# Nanobody recognition of a strand and its flanking helices on a URI domain protein

A protein surface that mixes valines, exposed backbone and charged side chains poses a chemical problem: a binder must cover the nonpolar groups while compensating the polar ones for the water they lose. The site considered here, on a putative bacterial endonuclease containing a URI domain, is such a surface.

Target sequence: MAAMAAAKSDVWFVYVARCADRTLYTGIARDVATRIAQHDAGKGARYTRGRGPLVVCAVRRCKSKTEALRLEIAVKKLPREEKEVLHDARRFRALARKLESERTQPKARARSKMKA

Starting nanobody: EVQLVESGGGLVQPGGSLTLSCAASGSTSSIFNMAWYRQAPGKKRELVAGITIGGRAQYMDSVKGRFTISRDNAKNSVYLQMNSLRAEDTAVYYCAALRSERADELYWGQGTLVTVSS

Computed backbone of the complex, before any changes:
Amino acid sequence: MAAMAAAKSDVWFVYVARCADRTLYTGIARDVATRIAQHDAGKGARYTRGRGPLVVCAVRRCKSKTEALRLEIAVKKLPREEKEVLHDARRFRALARKLESERTQPKARARSKMKA
Amino acid sequence: EVQLVESGGGLVQPGGSLTLSCAASGSTSSIFNMAWYRQAPGKKRELVAGITIGGRAQYMDSVKGRFTISRDNAKNSVYLQMNSLRAEDTAVYYCAALRSERADELYWGQGTLVTVSS
């Protein structure tokens, strides 16, 4: 049976790109190749202007924009060394699975806030 | 469904040159950037040079000015011209390609050894 329109309409990708100055940029897009072409043409985000070209080192498909935004935040918080290994899809998948597991276990999160 | 085959590695003296080649075959239509990585003994694999589908290149600092990456989209091939080679360039060099549409992972070749020794 064909997928419902909702499943097709909300696919987003999280990507990590290496800028020319060696900094790592994390973003989301519906079409990573198109977004990187915009950066390559100097029409991308202001933050990446002058740091092109961007070479994508990792990408992960998400089933929704919400999932992609959560994963993007988690990637941005990683130490550089951990961002650099996301070219290994197993490591990227493990991060995503950990984040989803933490989301479905709100009791553990509530306890940690209580101690803050 | 994408295969990458590297060639061109070998033994070369310091100051010498080599050209590495990588040909992609299979389902290549979604490949949008290609890159060369290298891994020296005891070290992690690191990005050496990358090239976008539009032909713009990026290099790690230690190879900038000595290495040139290029691609031939008609042949689905990427090349690394390595000049002024140094002992520290000794490594296994891997071709990598990234697809945008299917798998969220890099495709890797088998590697080609470059040894720079006097």

All structures and outcomes are computed, and none has been checked by experiment. Each trial mutates the incumbent, the best design so far, and is compared with it. Numbering is sequential along each chain rather than by an antibody scheme.

## 1. N33R

Binder N33, in CDR1, hydrogen-bonds to the backbone of target V56, a strand residue. With arginine here, the nanobody is predicted to bind far worse. No reliable complex emerges, perhaps because a long, charged side chain cannot fit so close to the strand.

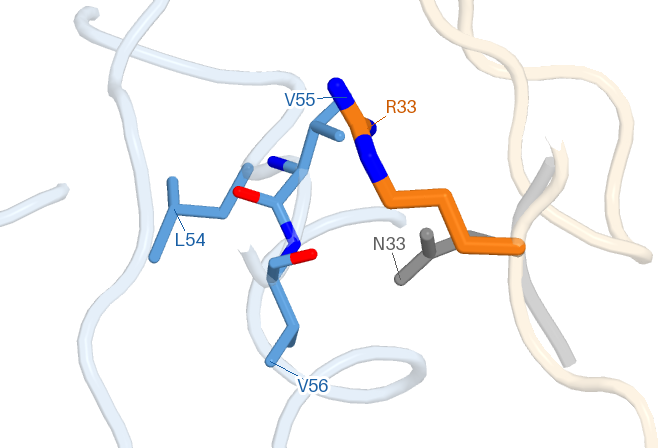
N33R overlaid on the earlier pose, with the old side chain gray, the new one orange and target L54, V55 and V56 blue. Throughout, dashed lines are the polar contacts of just the one model drawn; the text counts only contacts that most of the models share.

## 2. D104L

In CDR3, binder D104 lies against target R61. Replacing it with leucine is predicted to be severely damaging, and the binding mode becomes uncertain. The position may need a polar group beside the arginine.

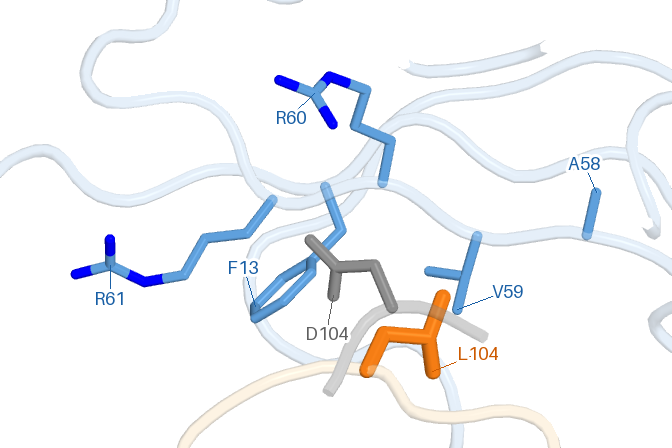
D104L superposed on the earlier pose, near target F13, V59 and R61.

## 3. T52H and G54H

Both mutations fall in CDR2, where T52 grazes target D40, P53 and L54, and G54 has no lasting contact. The predicted effect is strongly negative. The nanobody cannot be placed with confidence; the rings may crowd the loop, although either alone could be responsible.

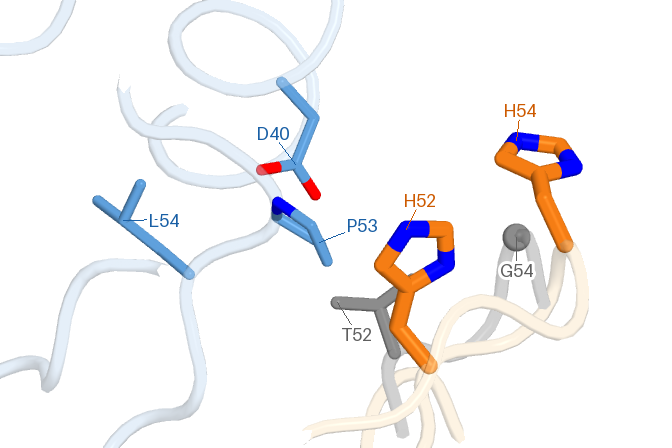
T52H and G54H beside target D40, P53 and L54.

## 4. L98A and D104Q

Within CDR3, L98 rests on target V56 and V59, and D104 on target R61. The double mutant is a better predicted binder and becomes the incumbent.

A98 retains only V56, while Q104 stays against R61. Elsewhere, binder N33 gains contact with target V55, and binder R56 hydrogen-bonds to the backbone of target G52. Glutamine may suit position 104 by combining polarity with reach, but the contributions of the two mutations cannot be separated.

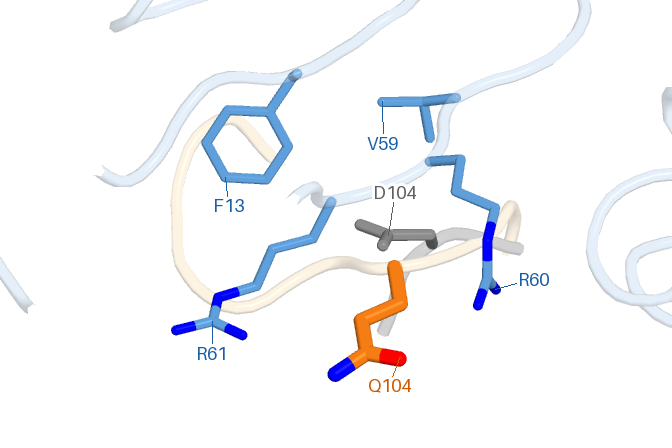
D104Q with target F13, V59, R60 and R61.

## 5. R56Y and S100W

Binder R56, in CDR2, lies on target P53 and hydrogen-bonds to the backbone of target D40 and G52; S100, in CDR3, touches target A33. The aromatic pair is computed to be highly unfavorable and yields no dependable pose. Tyrosine probably cannot reproduce arginine's hydrogen bonds, and tryptophan may be too large beside the helix.

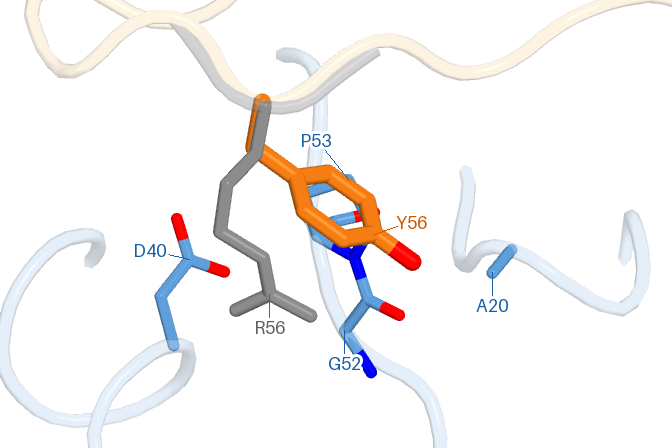
R56Y laid onto the earlier pose, with target A20, D40, G52 and P53.

## 6. N33Q and L106F

Binder N33 touches target V55 and bonds to the V56 backbone, while L106, in CDR3, meets target C57 and H87. Enlarging both gives a poorer predicted binder.

Q33 keeps the hydrogen bond and adds packing on V56, but F106 loses H87. Binder Q104 gains target F13 and V32, whereas binder F32, A98 and E105 part from target V32, V56 and A89, respectively. The added bulk may shift how the loops sit.

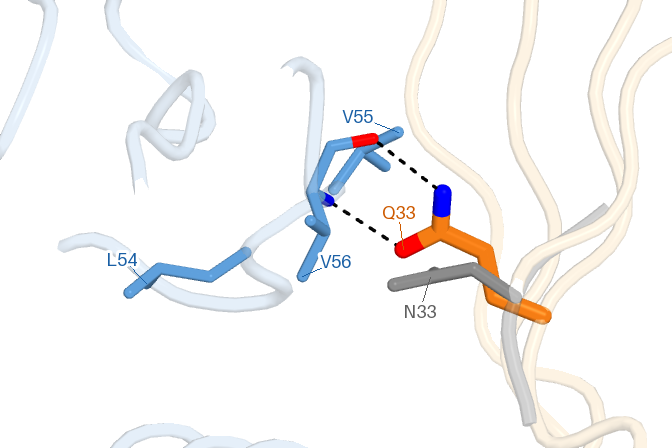
N33Q against target L54, V55 and V56.

## 7. Q58Y

Q58, in CDR2, hydrogen-bonds to the backbone of target R18 and P53 and packs against R18 and V55. Tyrosine has a large negative predicted effect, leaving no trustworthy model of the complex. A rigid ring presumably cannot bridge two backbone segments as the amide does.

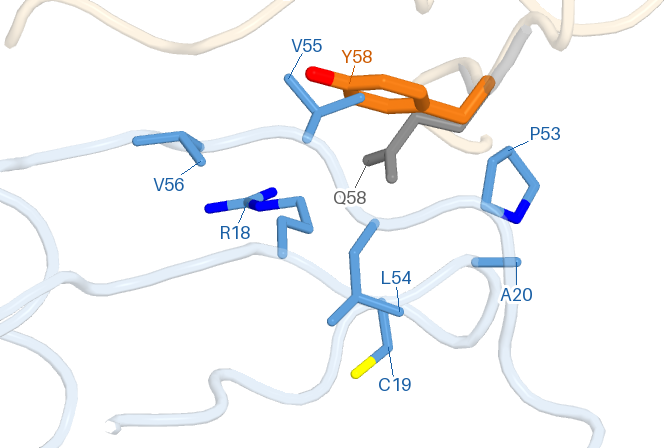
Q58Y overlaid on the earlier pose, among target R18, A20, P53 and V55.

## 8. E105W and L106M

Binder E105 contacts target A89, and its CDR3 neighbor L106 contacts target C57 and H87. This variant is predicted to bind worse.

W105 spreads along the target strand from V56 to V59 and bonds to the V59 backbone. M106 keeps only C57, however, and binder framework residue Y37 also loses H87. The losses around that histidine may outweigh the new packing.

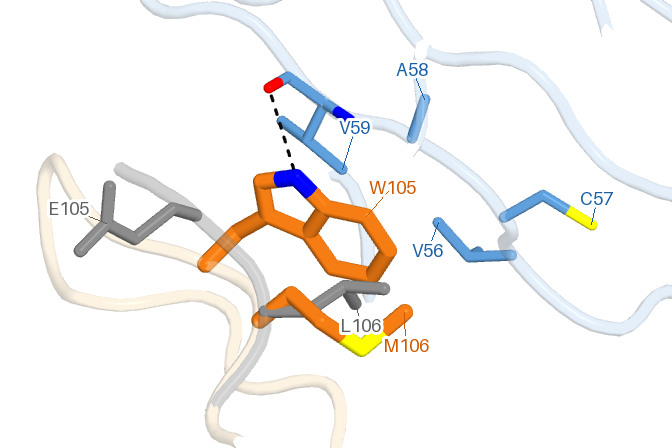
E105W and L106M along target V56 to V59, with the old binder laid onto the new pose.

## 9. G50Y

G50, in CDR2, makes only glancing contact with target V55. A tyrosine here is computed to be very unfavorable, and no convincing pose results. The absence of a side chain may be what lets the target strand approach.

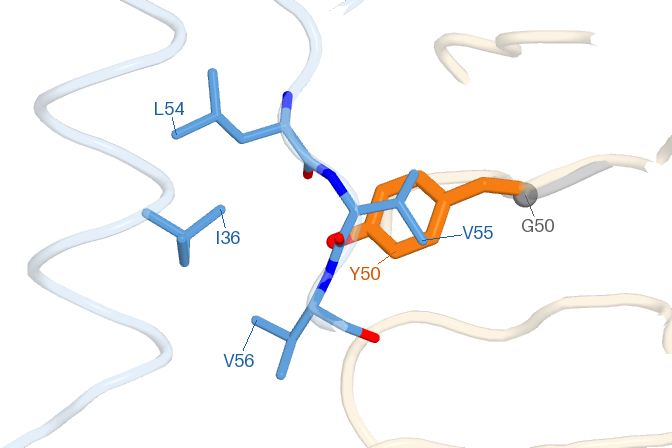
G50Y superposed on the earlier pose, near target I36, L54, V55 and V56.

## 10. R56G and L106I

Binder R56 engages target D40, G52 and P53, while binder L106 touches target C57 and H87. Together, the mutations are predicted to be damaging.

G56 merely brushes P53, I106 exchanges H87 for target A58, and binder Q58 gains target A20. Losing arginine's hydrogen bonds is a plausible cause, though isoleucine may contribute.

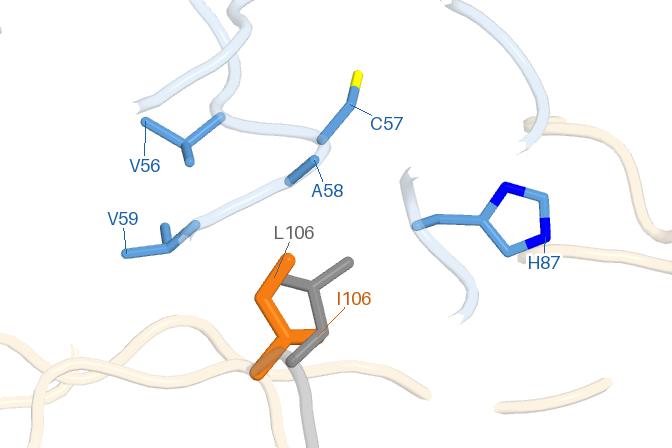
L106I with target C57, A58 and H87.

## 11. R56K and L106F

Lysine replaces the arginine that bonds to target D40 and G52, and phenylalanine replaces the leucine on target C57 and H87. The result is a far poorer predicted binder, with no well-defined pose. Positive charge alone may not suffice at 56, but F106 confounds that reading, and the contacts do not explain why this pair fares worse than that of trial 10.

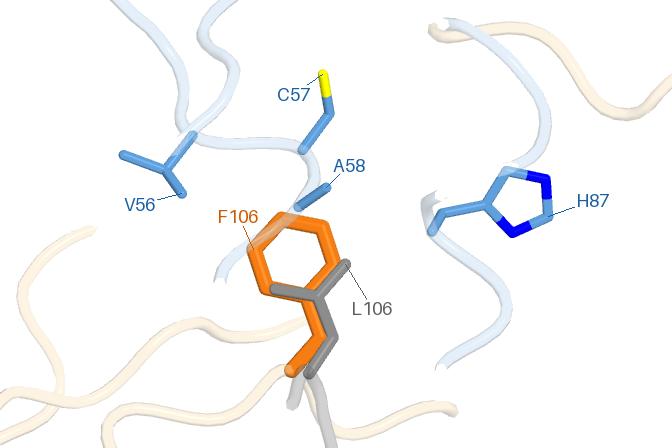
L106F beside target V56, C57, A58 and H87.

## 12. R56K and S100D

The same lysine mutation, facing target D40, G52 and P53, now accompanies a change at binder S100, which touches target A33. The predicted effect is sharply negative, and the complex is unresolved. Suspicion falls on the lysine shared with trial 11, although an aspartate against nonpolar A33 could also be costly.

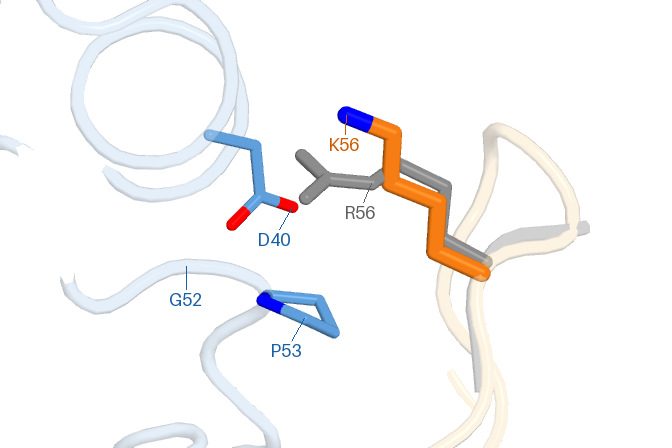
R56K near target D40, G52 and P53.

## 13. A103P and Q104D

In CDR3, A103 skims target F13 and R61, and Q104 rests against R61. Introducing proline while restoring the original aspartate is computed to be unfavorable.

P103 contacts target F13, V32 and V59, and D104 contacts F13 and V59 through R61. Yet binder R102 now approaches the like-charged R61, and binder N33, R45 and A98 lose target V55, H87 and V56, respectively. A reshaped loop may gain local packing at the expense of the wider interface.

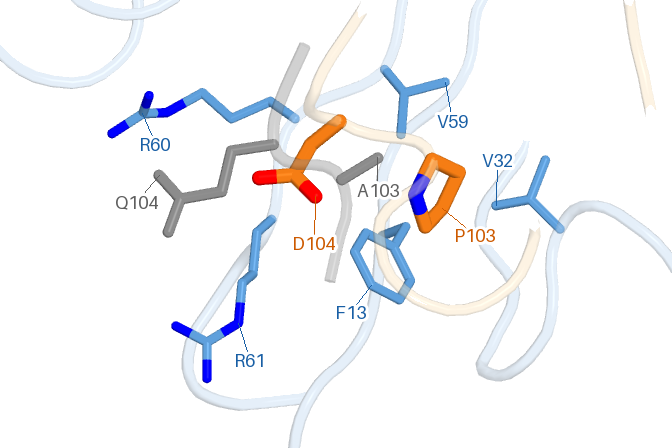
A103P and Q104D with target F13, V32, V59, R60 and R61.

## 14. A98F

Binder A98 touches only target V56. Phenylalanine is predicted to be advantageous, and this variant becomes the incumbent.

The ring spans target V32, V56 and V59. Binder Q104 gains target F13 and a hydrogen bond to the R30 backbone, and binder T52 settles on target P53. Meanwhile, binder F32 gives up V32 and V56, and binder Y37 loses target H87. The benefit probably comes from covering the valines between helix and strand with one large nonpolar group.

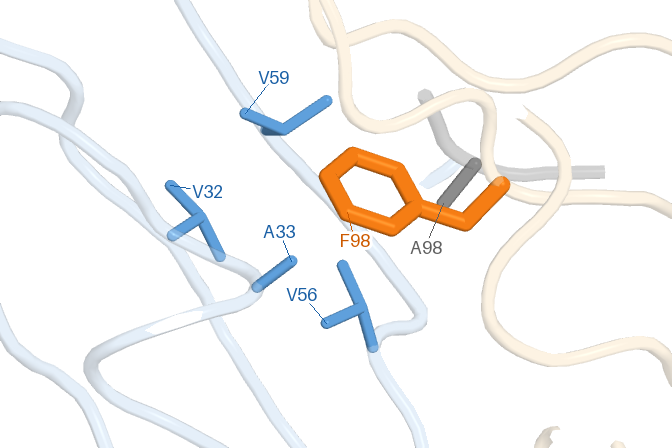
A98F among target V32, A33, V56 and V59.

## 15. N33I

Binder N33 now packs against target V55 and V56 and still bonds to the V56 backbone. Isoleucine is predicted to be tolerated, with essentially no change, so the incumbent stays.

I33 touches both valines without the hydrogen bond. Binder L47 gains target V55, binder R56 and Q58 bond to the backbone of target D40 and C19, respectively, and binder T52 loses target P53. Compact nonpolar packing and these adjustments may offset the missing bond.

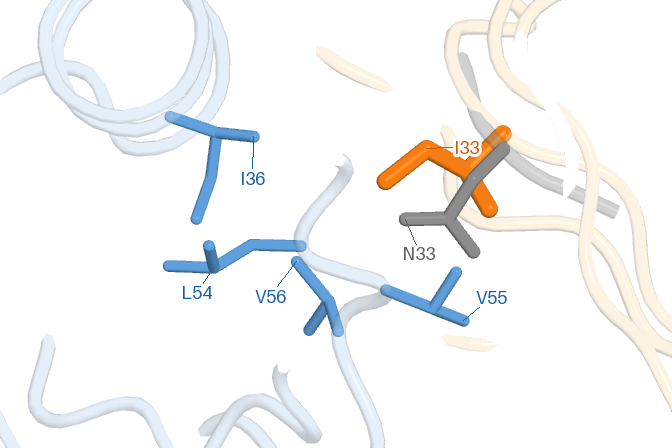
N33I with target I36, L54, V55 and V56.

## 16. Q58Y and A103Y

Binder Q58 bonds to the backbone of target R18 and P53 and to the R18 side chain, and also touches V55; binder A103 scarcely reaches target F13. With both tyrosines, the nanobody is predicted to bind worse.

Y58 lies against target R18, A20 and R22 without those hydrogen bonds, and Y103 finds no stable partner. Together with trial 7, this suggests that aromatic packing cannot replace the amide.

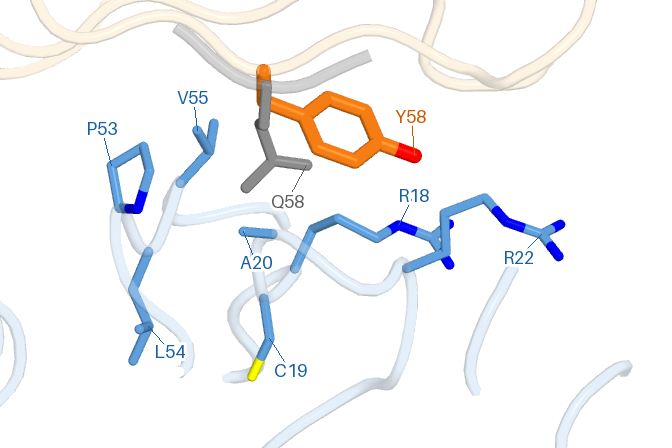
Q58Y beside target R18, A20, R22 and P53.

## What the predictions favor

The best design is that of trial 14, which differs from the start by L98F and D104Q. It is predicted to bind far better than the start, although confidence in its modelled interface is only moderate.

Final sequence: EVQLVESGGGLVQPGGSLTLSCAASGSTSSIFNMAWYRQAPGKKRELVAGITIGGRAQYMDSVKGRFTISRDNAKNSVYLQMNSLRAEDTAVYYCAAFRSERAQELYWGQGTLVTVSS

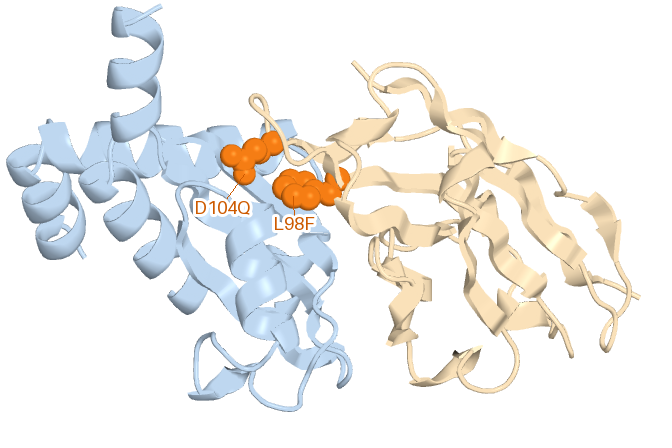
The final complex, with the target pale blue, the binder pale orange and the side chains changed by L98F and D104Q as orange spheres.

The predictions favor a nonpolar center bordered by hydrogen bonds to the target backbone. Binder position 98 is best served by an aromatic ring over target V32, V56 and V59. Around it, the preferred residues are glutamine at 58 for target R18 and P53, arginine at 56 for target G52 and P53, and glutamine at 104 for target F13 and the R30 and V32 backbone. Leucine is favored at 106, against target C57, although the preferences for R56, Q104 and L106 rest on paired mutations. The binder framework also contributes, with L47 on target R18, and R45 and W108 on target H87.

Binder position 33 accepts a compact side chain, either asparagine or isoleucine. The predictions argue against arginine there, leucine at 104, tyrosine at 58, and bulky rings at 50 or at 52 and 54 together. They also disfavor extra local packing that comes at the cost of established contacts elsewhere.